# Designing a minibinder against an SDR family oxidoreductase

The target was an SDR family oxidoreductase from Actinomycetes.

Target sequence: MTDAAAYTMTKAAVEALSRSLALTVGPRGITVNCVLPGVVDTDMSVGVTGNPAATAAVTGITALGRLGQPDDVADVVTFLTSDQARWITGQALDVTGGMWLGPSR

Starting binder: SVQVELNLGRLYLIVRFPLSGTPMVIRLFKNPDLTEEEMREIIEELAEEVEEEAEEIEEAIESQ

In silico complex, binder last:
């Protein structure tokens, strides 16, 4: 199985689990959500952050025009644990800065 | 393997899927009909169940 196929299958499974689990546990006052991060500037992404051409390629397909930072994703995770997220459940949220939305003009 | 972060004081858990690093955030809102201990027990049991489900998913994908 290719890396892209494994990622795609994992994403689909996580989305399905989020919906199914949310239905099962929702009556108990439990929310279930997943966060799907985009390219984030970390030590694990040095193949992108250490390569100006790769960085430009990623930022070029990202609507917000920059790499994510760890806090861009962590803040969403924290929000989902908060009371403000009480009506959000069964979701898989793309937190990507708008990557993969389509070609720019 | 699947990683689970459990916060009993705020009644949430975060499950991280190894292949994607995707966090799943599960939050139990306070229920006035339950004691604090009962709510902690619910979130602990749920953490075990979700960890098992997540590991089964990862194994199934890796076996493809």
């Amino acid at each position: 199985m290719t890396d892209a196929a494994a990622y795609t299958m994992t994403k689909a499974a996580v989305e399905a689990l989020s919906r199914s689990l949310a239905l099962t546990v929702g009556p108990r006052g439990i929310t279930v959500n997943c966060v799907l991060p985009g390219v984030v500037d970390t030590d694990m992404s040095v193949g992108v952050t250490g390569n100006p051409a790769a960085t430009a390629a990623v930022t070029g397909i990202t609507a917000l025009g920059r790499l994510g930072q760890p806090d861009d994703v962590a803040d969403v995770v924290t929000f989902l644990t908060s009371d403000q997220a009480r009506w959000i459940t069964g979701q898989a949220l793309d937190v990507t800065g708008g990557m993969w939305l389509g070609p720019s003009r | 393997s699947v990683q689970v972060e459990l916060n009993l004081g705020r009644l949430y858990l975060i499950v991280r899927f190894p292949l994607s690093g995707t966090p799943m955030v599960i939050r139990l809102f306070k229920n006035p009909d339950l004691t604090e201990e009962e709510m902690r027990e619910i979130i602990e049991e749920l953490a075990e169940e979700v960890e098992e489900e997540a590991e089964e998913i990862e194994e199934a994908i890796e076996s493809q």

All structures and outcomes here were predicted by computer, and none was measured.

1. The first candidate made F17I/L19Q in the starting binder, the initial template. Phe17, on the binder's second strand, had rested against the target's Val14, while loop residue Leu19 had no lasting contact. The pair came out behind in the prediction and was dropped. The binder could not be placed reliably, so contacts offered no explanation, and neither substitution could be singled out.

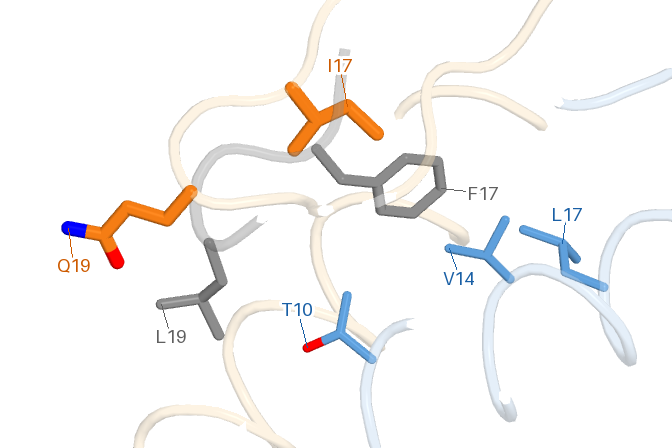
F17I/L19Q overlaid on the earlier pose near target Thr10, Val14 and Leu17, with old side chains gray, new ones orange and target residues blue. Dashes in these pictures mark polar contacts in a single prediction; some don't hold up in repeat predictions, and the text doesn't count them.

2. P23Y changed a third-strand proline that touched the target's Val35 and Val77 and hydrogen-bonded to Val35, backbone to backbone. This candidate came out far ahead and became the template. Tyr23 kept the hydrogen bond and lay against Val73 and Val77. Proline lacks a backbone NH and fits poorly in strands, so its removal probably favored pairing with the target's strand, while the new side chain covered a hydrophobic patch.

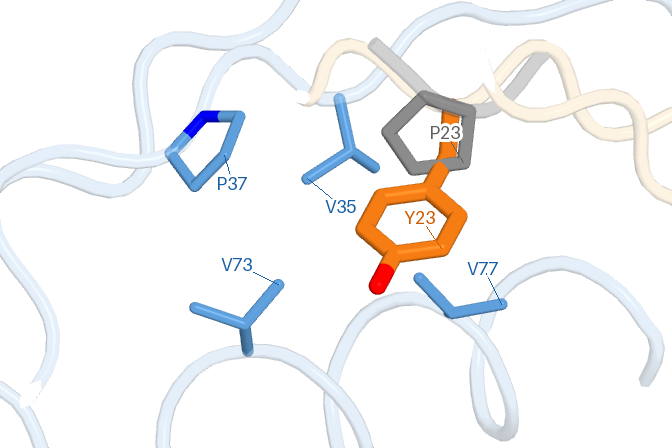
P23Y with target Val35, Pro37, Val73 and Val77.

3. R16H replaced a second-strand arginine with no consistent hold on the target. The prediction hardly moved, and the template stayed. His16 found no partner either, and new contacts from the binder's Thr22 to Cys34 and Tyr23 to Pro37 brought no evident benefit.

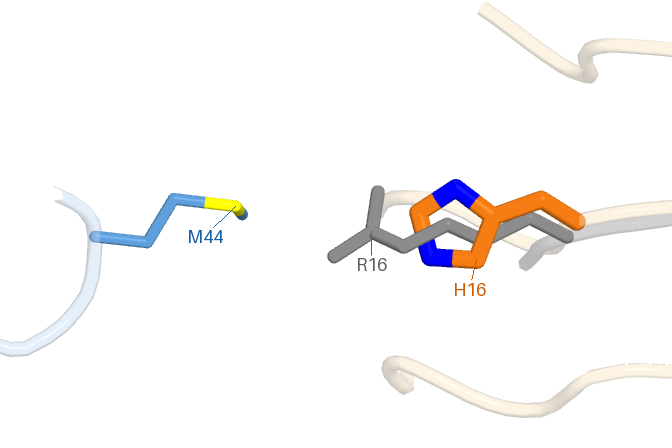
R16H with target Met44.

4. Next came G21H/F29Y. Gly21 had grazed the target's Val35 and Pro37. Phe29, in a loop, leaned on Thr31, Asp83 and Arg86 and shared a backbone hydrogen bond with Gly29. The candidate finished level with the template and was not kept. His21 remained peripheral, while Tyr29 preserved the old contacts and added hydrogen bonds to the backbone of Ser82 and Arg86. Extra hydrogen bonds were no guarantee of progress.

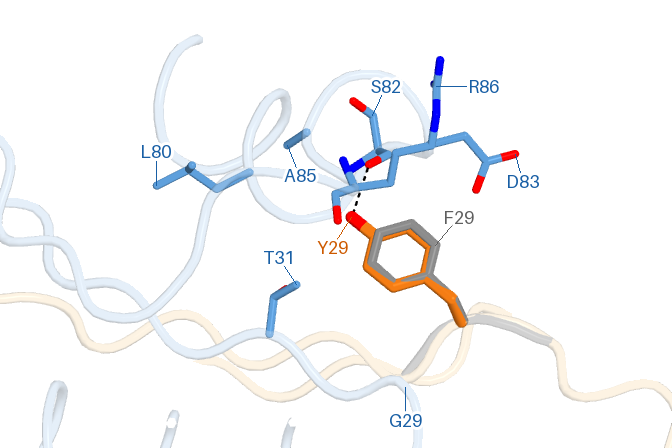
F29Y with target Gly29, Thr31, Ser82, Asp83 and Arg86.

5. R10N/Y23I altered a loop arginine that skimmed the target's Thr81 and the tyrosine covering Val73 and Val77. It made no clear difference, so the template stood. Asn10 had no regular contact, and Ile23 kept the Val35 backbone bond and Val77 but not Val73. This suggested that the earlier gain owed more to replacing proline with a strand-friendly, hydrophobic residue than to the aromatic ring itself.

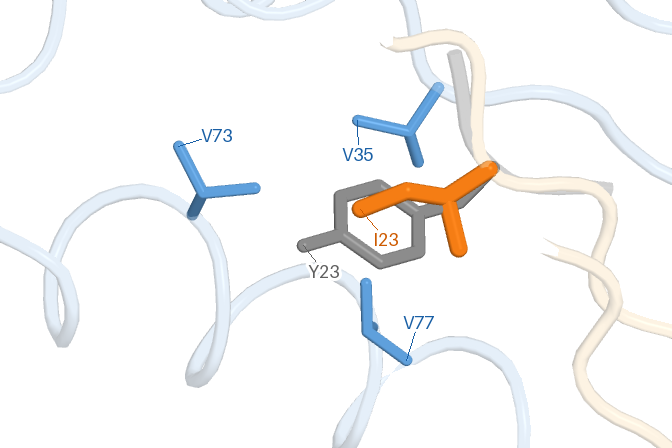
Y23I with target Val35, Val73 and Val77.

6. Q64E put a negative charge on the binder's last side chain, which had touched the target's Met1 and Met9. The result was a tie, and Gln64 stayed. Glu64 let go of both methionines, hinting that these terminal contacts contributed little.

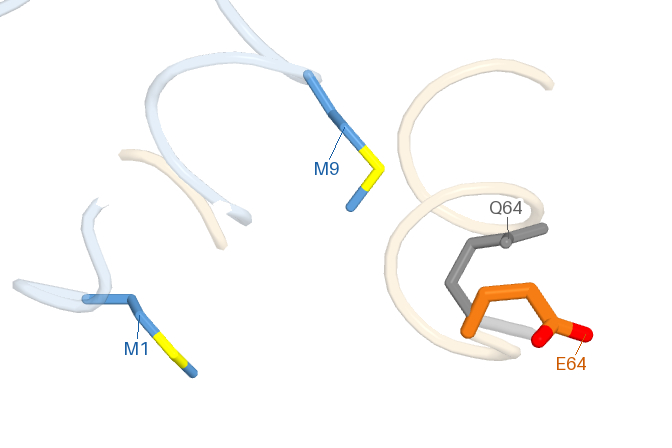
Q64E with target Met1 and Met9.

7. L28I reshaped a third-strand side chain lying against the target's Ile30. It was expected neither to help nor to hurt, and was set aside. Ile28 met the same partner, as seemed reasonable for an equally large hydrophobic residue.

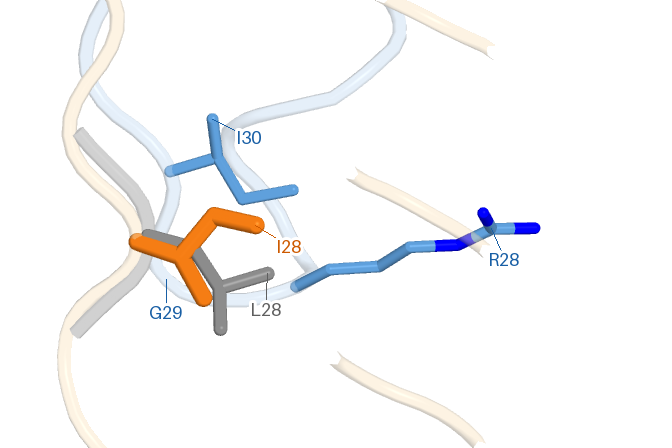
L28I with target Arg28, Gly29 and Ile30.

8. V50F enlarged a residue on the binder's helix that only just reached the target's Leu21. The candidate fell far behind in the prediction and was discarded. Phe50 pressed against Leu21 and Val32, but the binder's Phe17, Ser20 and Glu53 lost touch with Val14, Thr10 and Leu17, respectively. The ring may have acted as a wedge, gaining local contact at the expense of the wider fit.

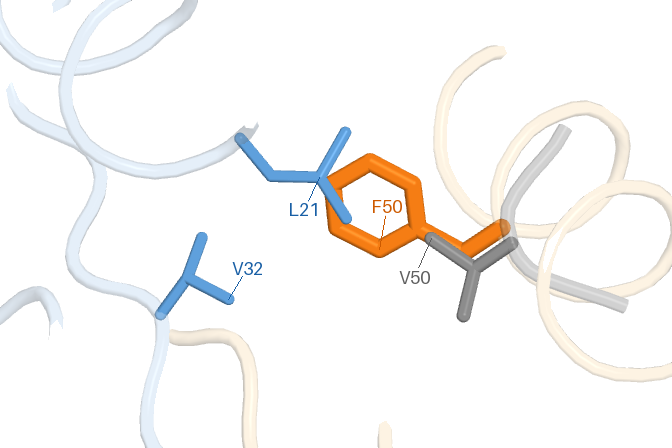
V50F with target Leu21 and Val32.

9. M24F changed a third-strand methionine nestled among the target's Leu17, Ser18, Val32 and Cys34. It was expected to hurt badly, and Met24 was retained. Phe24 kept all those neighbors and added Leu21, so lost contacts did not explain the drop. A flexible methionine plausibly fitted this space between the target's helix and strand better than a rigid ring.

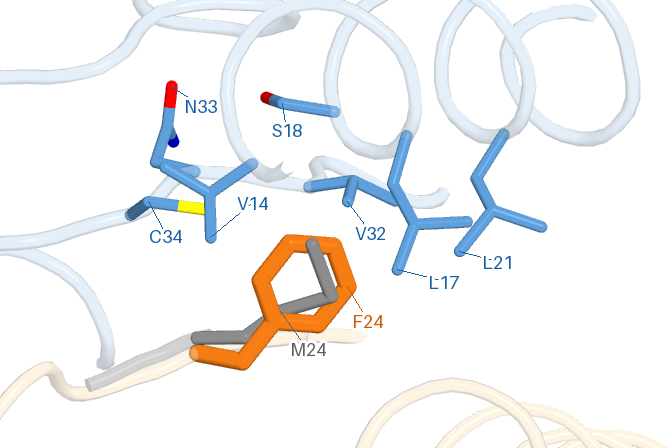
M24F with target Leu17, Ser18, Leu21, Val32 and Cys34.

10. Q64M returned to the terminal glutamine beside the target's Met1 and Met9. This candidate drew even with the template, which remained in place. Met64 touched only Met9, and a greasier side chain apparently offered no advantage at the chain's end.

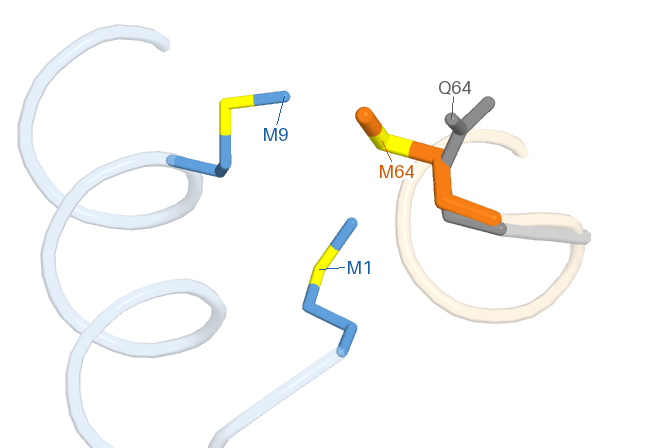
Q64M with target Met1 and Met9.

11. N31Q lengthened a binder loop residue that had brushed the target's Arg28. The predicted outcome was essentially unchanged, and the substitution was not adopted. Gln31 lay against Arg28 and hydrogen-bonded to its backbone, but a bond at the rim may do little more than replace one with water.

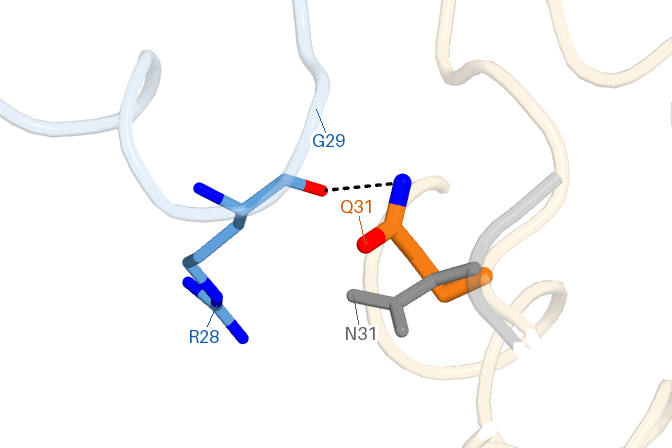
N31Q with target Arg28 and Gly29.

12. R27K/F29Y combined substitutions in the third strand and the following loop. Arg27 had paired with the target's Thr31 backbone, touched Thr81, hydrogen-bonded to its backbone and formed a salt bridge with Asp83. Phe29 sat against Thr31, Asp83 and Arg86. The pair came out ahead and became the new template. Lys27 kept everything but the salt bridge, and Tyr29 again added hydrogen bonds to the backbone of Ser82 and Arg86. Perhaps the smaller lysine let the tyrosine settle against this target loop. However, F29Y had brought no gain alongside G21H, and neither substitution was tested alone, so the credit belonged to the pair.

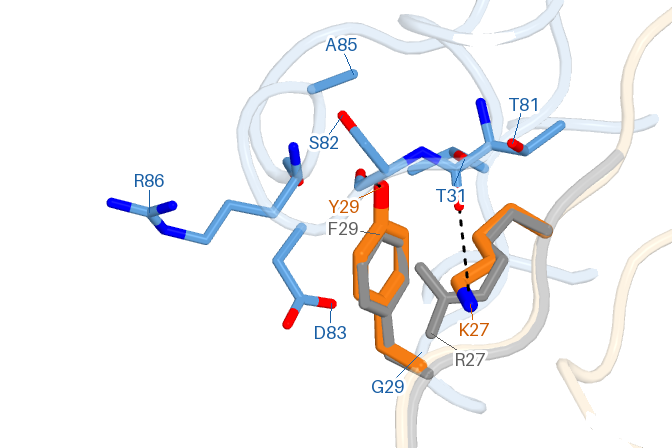
R27K/F29Y with target Thr31, Thr81, Ser82, Asp83 and Arg86.

13. Y12S shrank a second-strand tyrosine resting on the target's Thr81. It came out neither ahead nor behind, leaving the template as it was. Ser12 still reached Thr81, so the ring seemed dispensable. Nearby, the binder's Lys27 lost its hydrogen bond to Thr81, and Tyr29 traded side-chain contact with Asp83 for Ser82.

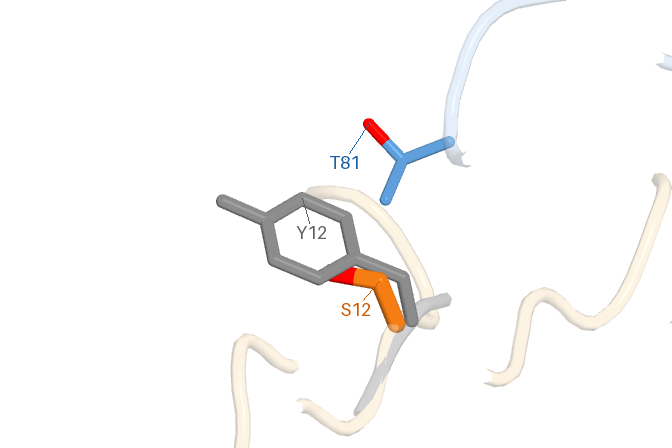
Y12S with target Thr81.

14. Y12S/L28K joined that substitution beside the target's Thr81 with a change to the leucine touching Ile30. Again the prediction held steady, and neither was carried forward. Ser12 stayed on Thr81, while Lys28 kept the Ile30 contact and hydrogen-bonded to the backbone of Arg28. Lysine's long hydrocarbon stem probably stood in for leucine.

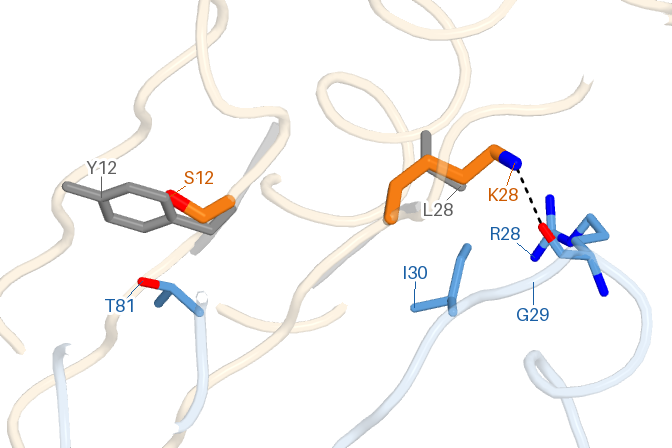
Y12S/L28K with target Arg28, Gly29, Ile30 and Thr81.

15. N31Q was tried on the updated template, where Asn31 had no persistent contact with the target. It had no appreciable effect and was left out. Gln31 only grazed Arg28 and Gly29 this time, and the hydrogen bond from the binder's Lys27 to Thr81 lapsed, again without apparent cost.

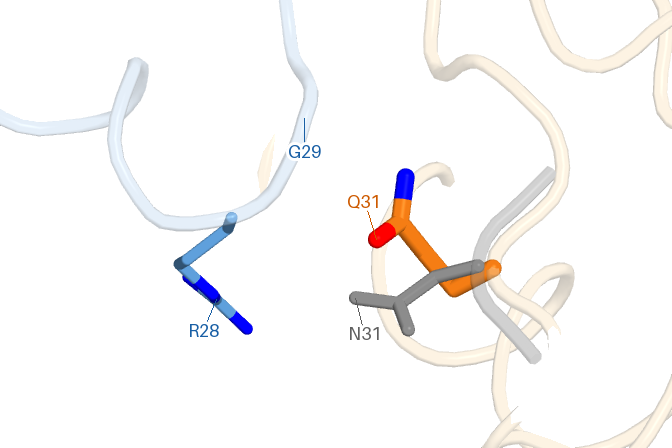
N31Q with target Arg28 and Gly29.

16. I26V trimmed a third-strand residue in contact with the target's Val32. Candidate and template were about equal, so Ile26 stayed. Val26 still met Val32, and its branched, strand-favoring side chain evidently sufficed.

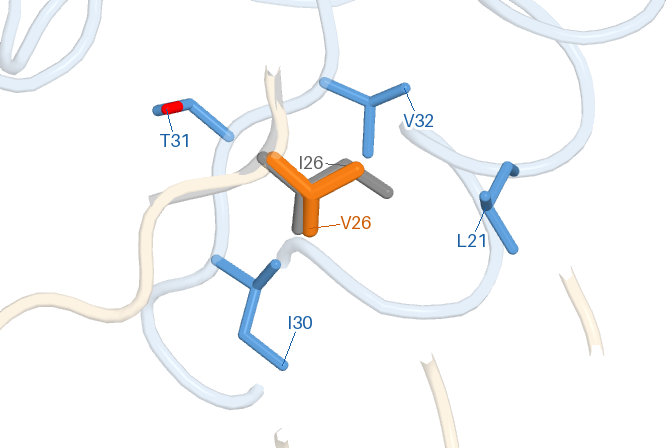
I26V with target Leu21, Ile30, Thr31 and Val32.

17. E53V removed a charge from the binder's helix, where Glu53 had been in slight contact with the target's Leu17. The prediction was indifferent, and the template was unchanged. Val53 sat more fully against Leu17, but this added hydrophobic contact seemed to count for little.

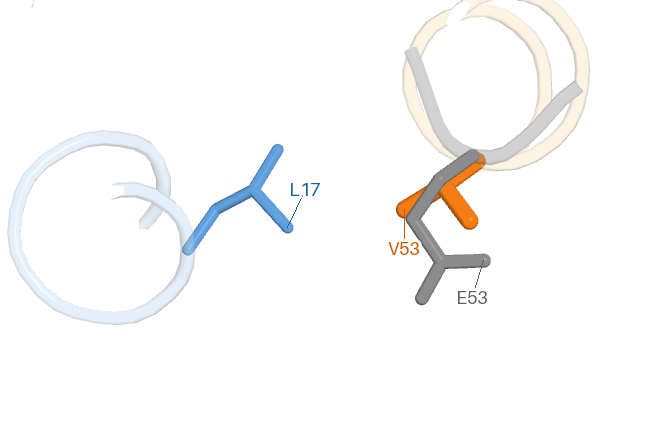
E53V with target Leu17.

18. L46N/E53Q changed the helix at Leu46, which leaned on the target's Ile30, and at Glu53, at the fringe of Leu17. The candidate came out far behind and was not kept. Gln53 rested against Leu17, while Asn46 made only glancing contact with Val25, Arg28 and Ile30. Since position 53 had tolerated valine, the likelier cause was L46N, which put a polar, poor helix former at a hydrophobic contact. It was never tested alone, though.

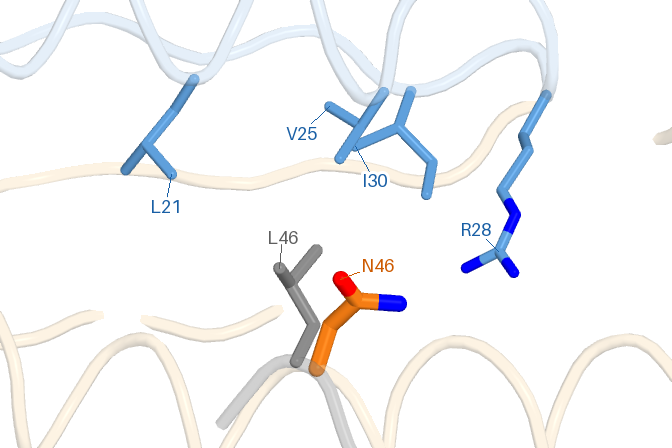
L46N with target Leu21, Val25, Arg28 and Ile30.

The best design overall was candidate 12, carrying P23Y/R27K/F29Y. It came out far ahead of the starting binder, with a confidently predicted interface.

Final binder: SVQVELNLGRLYLIVRFPLSGTYMVIKLYKNPDLTEEEMREIIEELAEEVEEEAEEIEEAIESQ

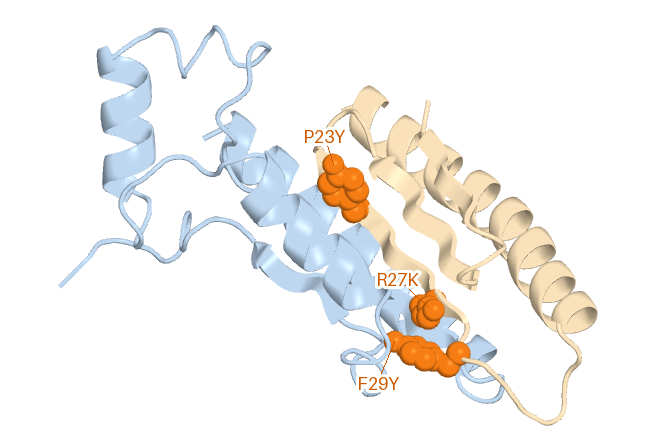
The final complex, with the target pale blue, the binder pale orange and the substituted side chains as orange spheres.

For this target, the predictions favored a binder strand running alongside the target's own, with backbone hydrogen bonds from binder positions 23, 25, 27 and 29 to target Val35, Asn33, Thr31 and Gly29. Position 23 did best with a strand-friendly hydrophobic residue, tyrosine or apparently isoleucine, facing Val77. Lys27 and Tyr29 were favored together beside the target's Thr81 to Arg86, with no need for a salt bridge to Asp83.

On the strand's other face, the predictions preferred flexible Met24 against the target's Leu17, Val32 and Cys34. Position 26 accepted isoleucine or valine, and position 28 leucine, isoleucine or lysine. The binder's helix fared best with small Val50 near Leu21 and, less certainly, hydrophobic Leu46 against Ile30. Phe17, beside the target's Val14, also looked worth keeping, although it was only changed in a pair.

The predictions argued against proline at 23, phenylalanine at 24 or 50, and probably asparagine at 46. The substitutions tried at binder positions 12, 16, 31 and 64, and valine at 53, made little difference.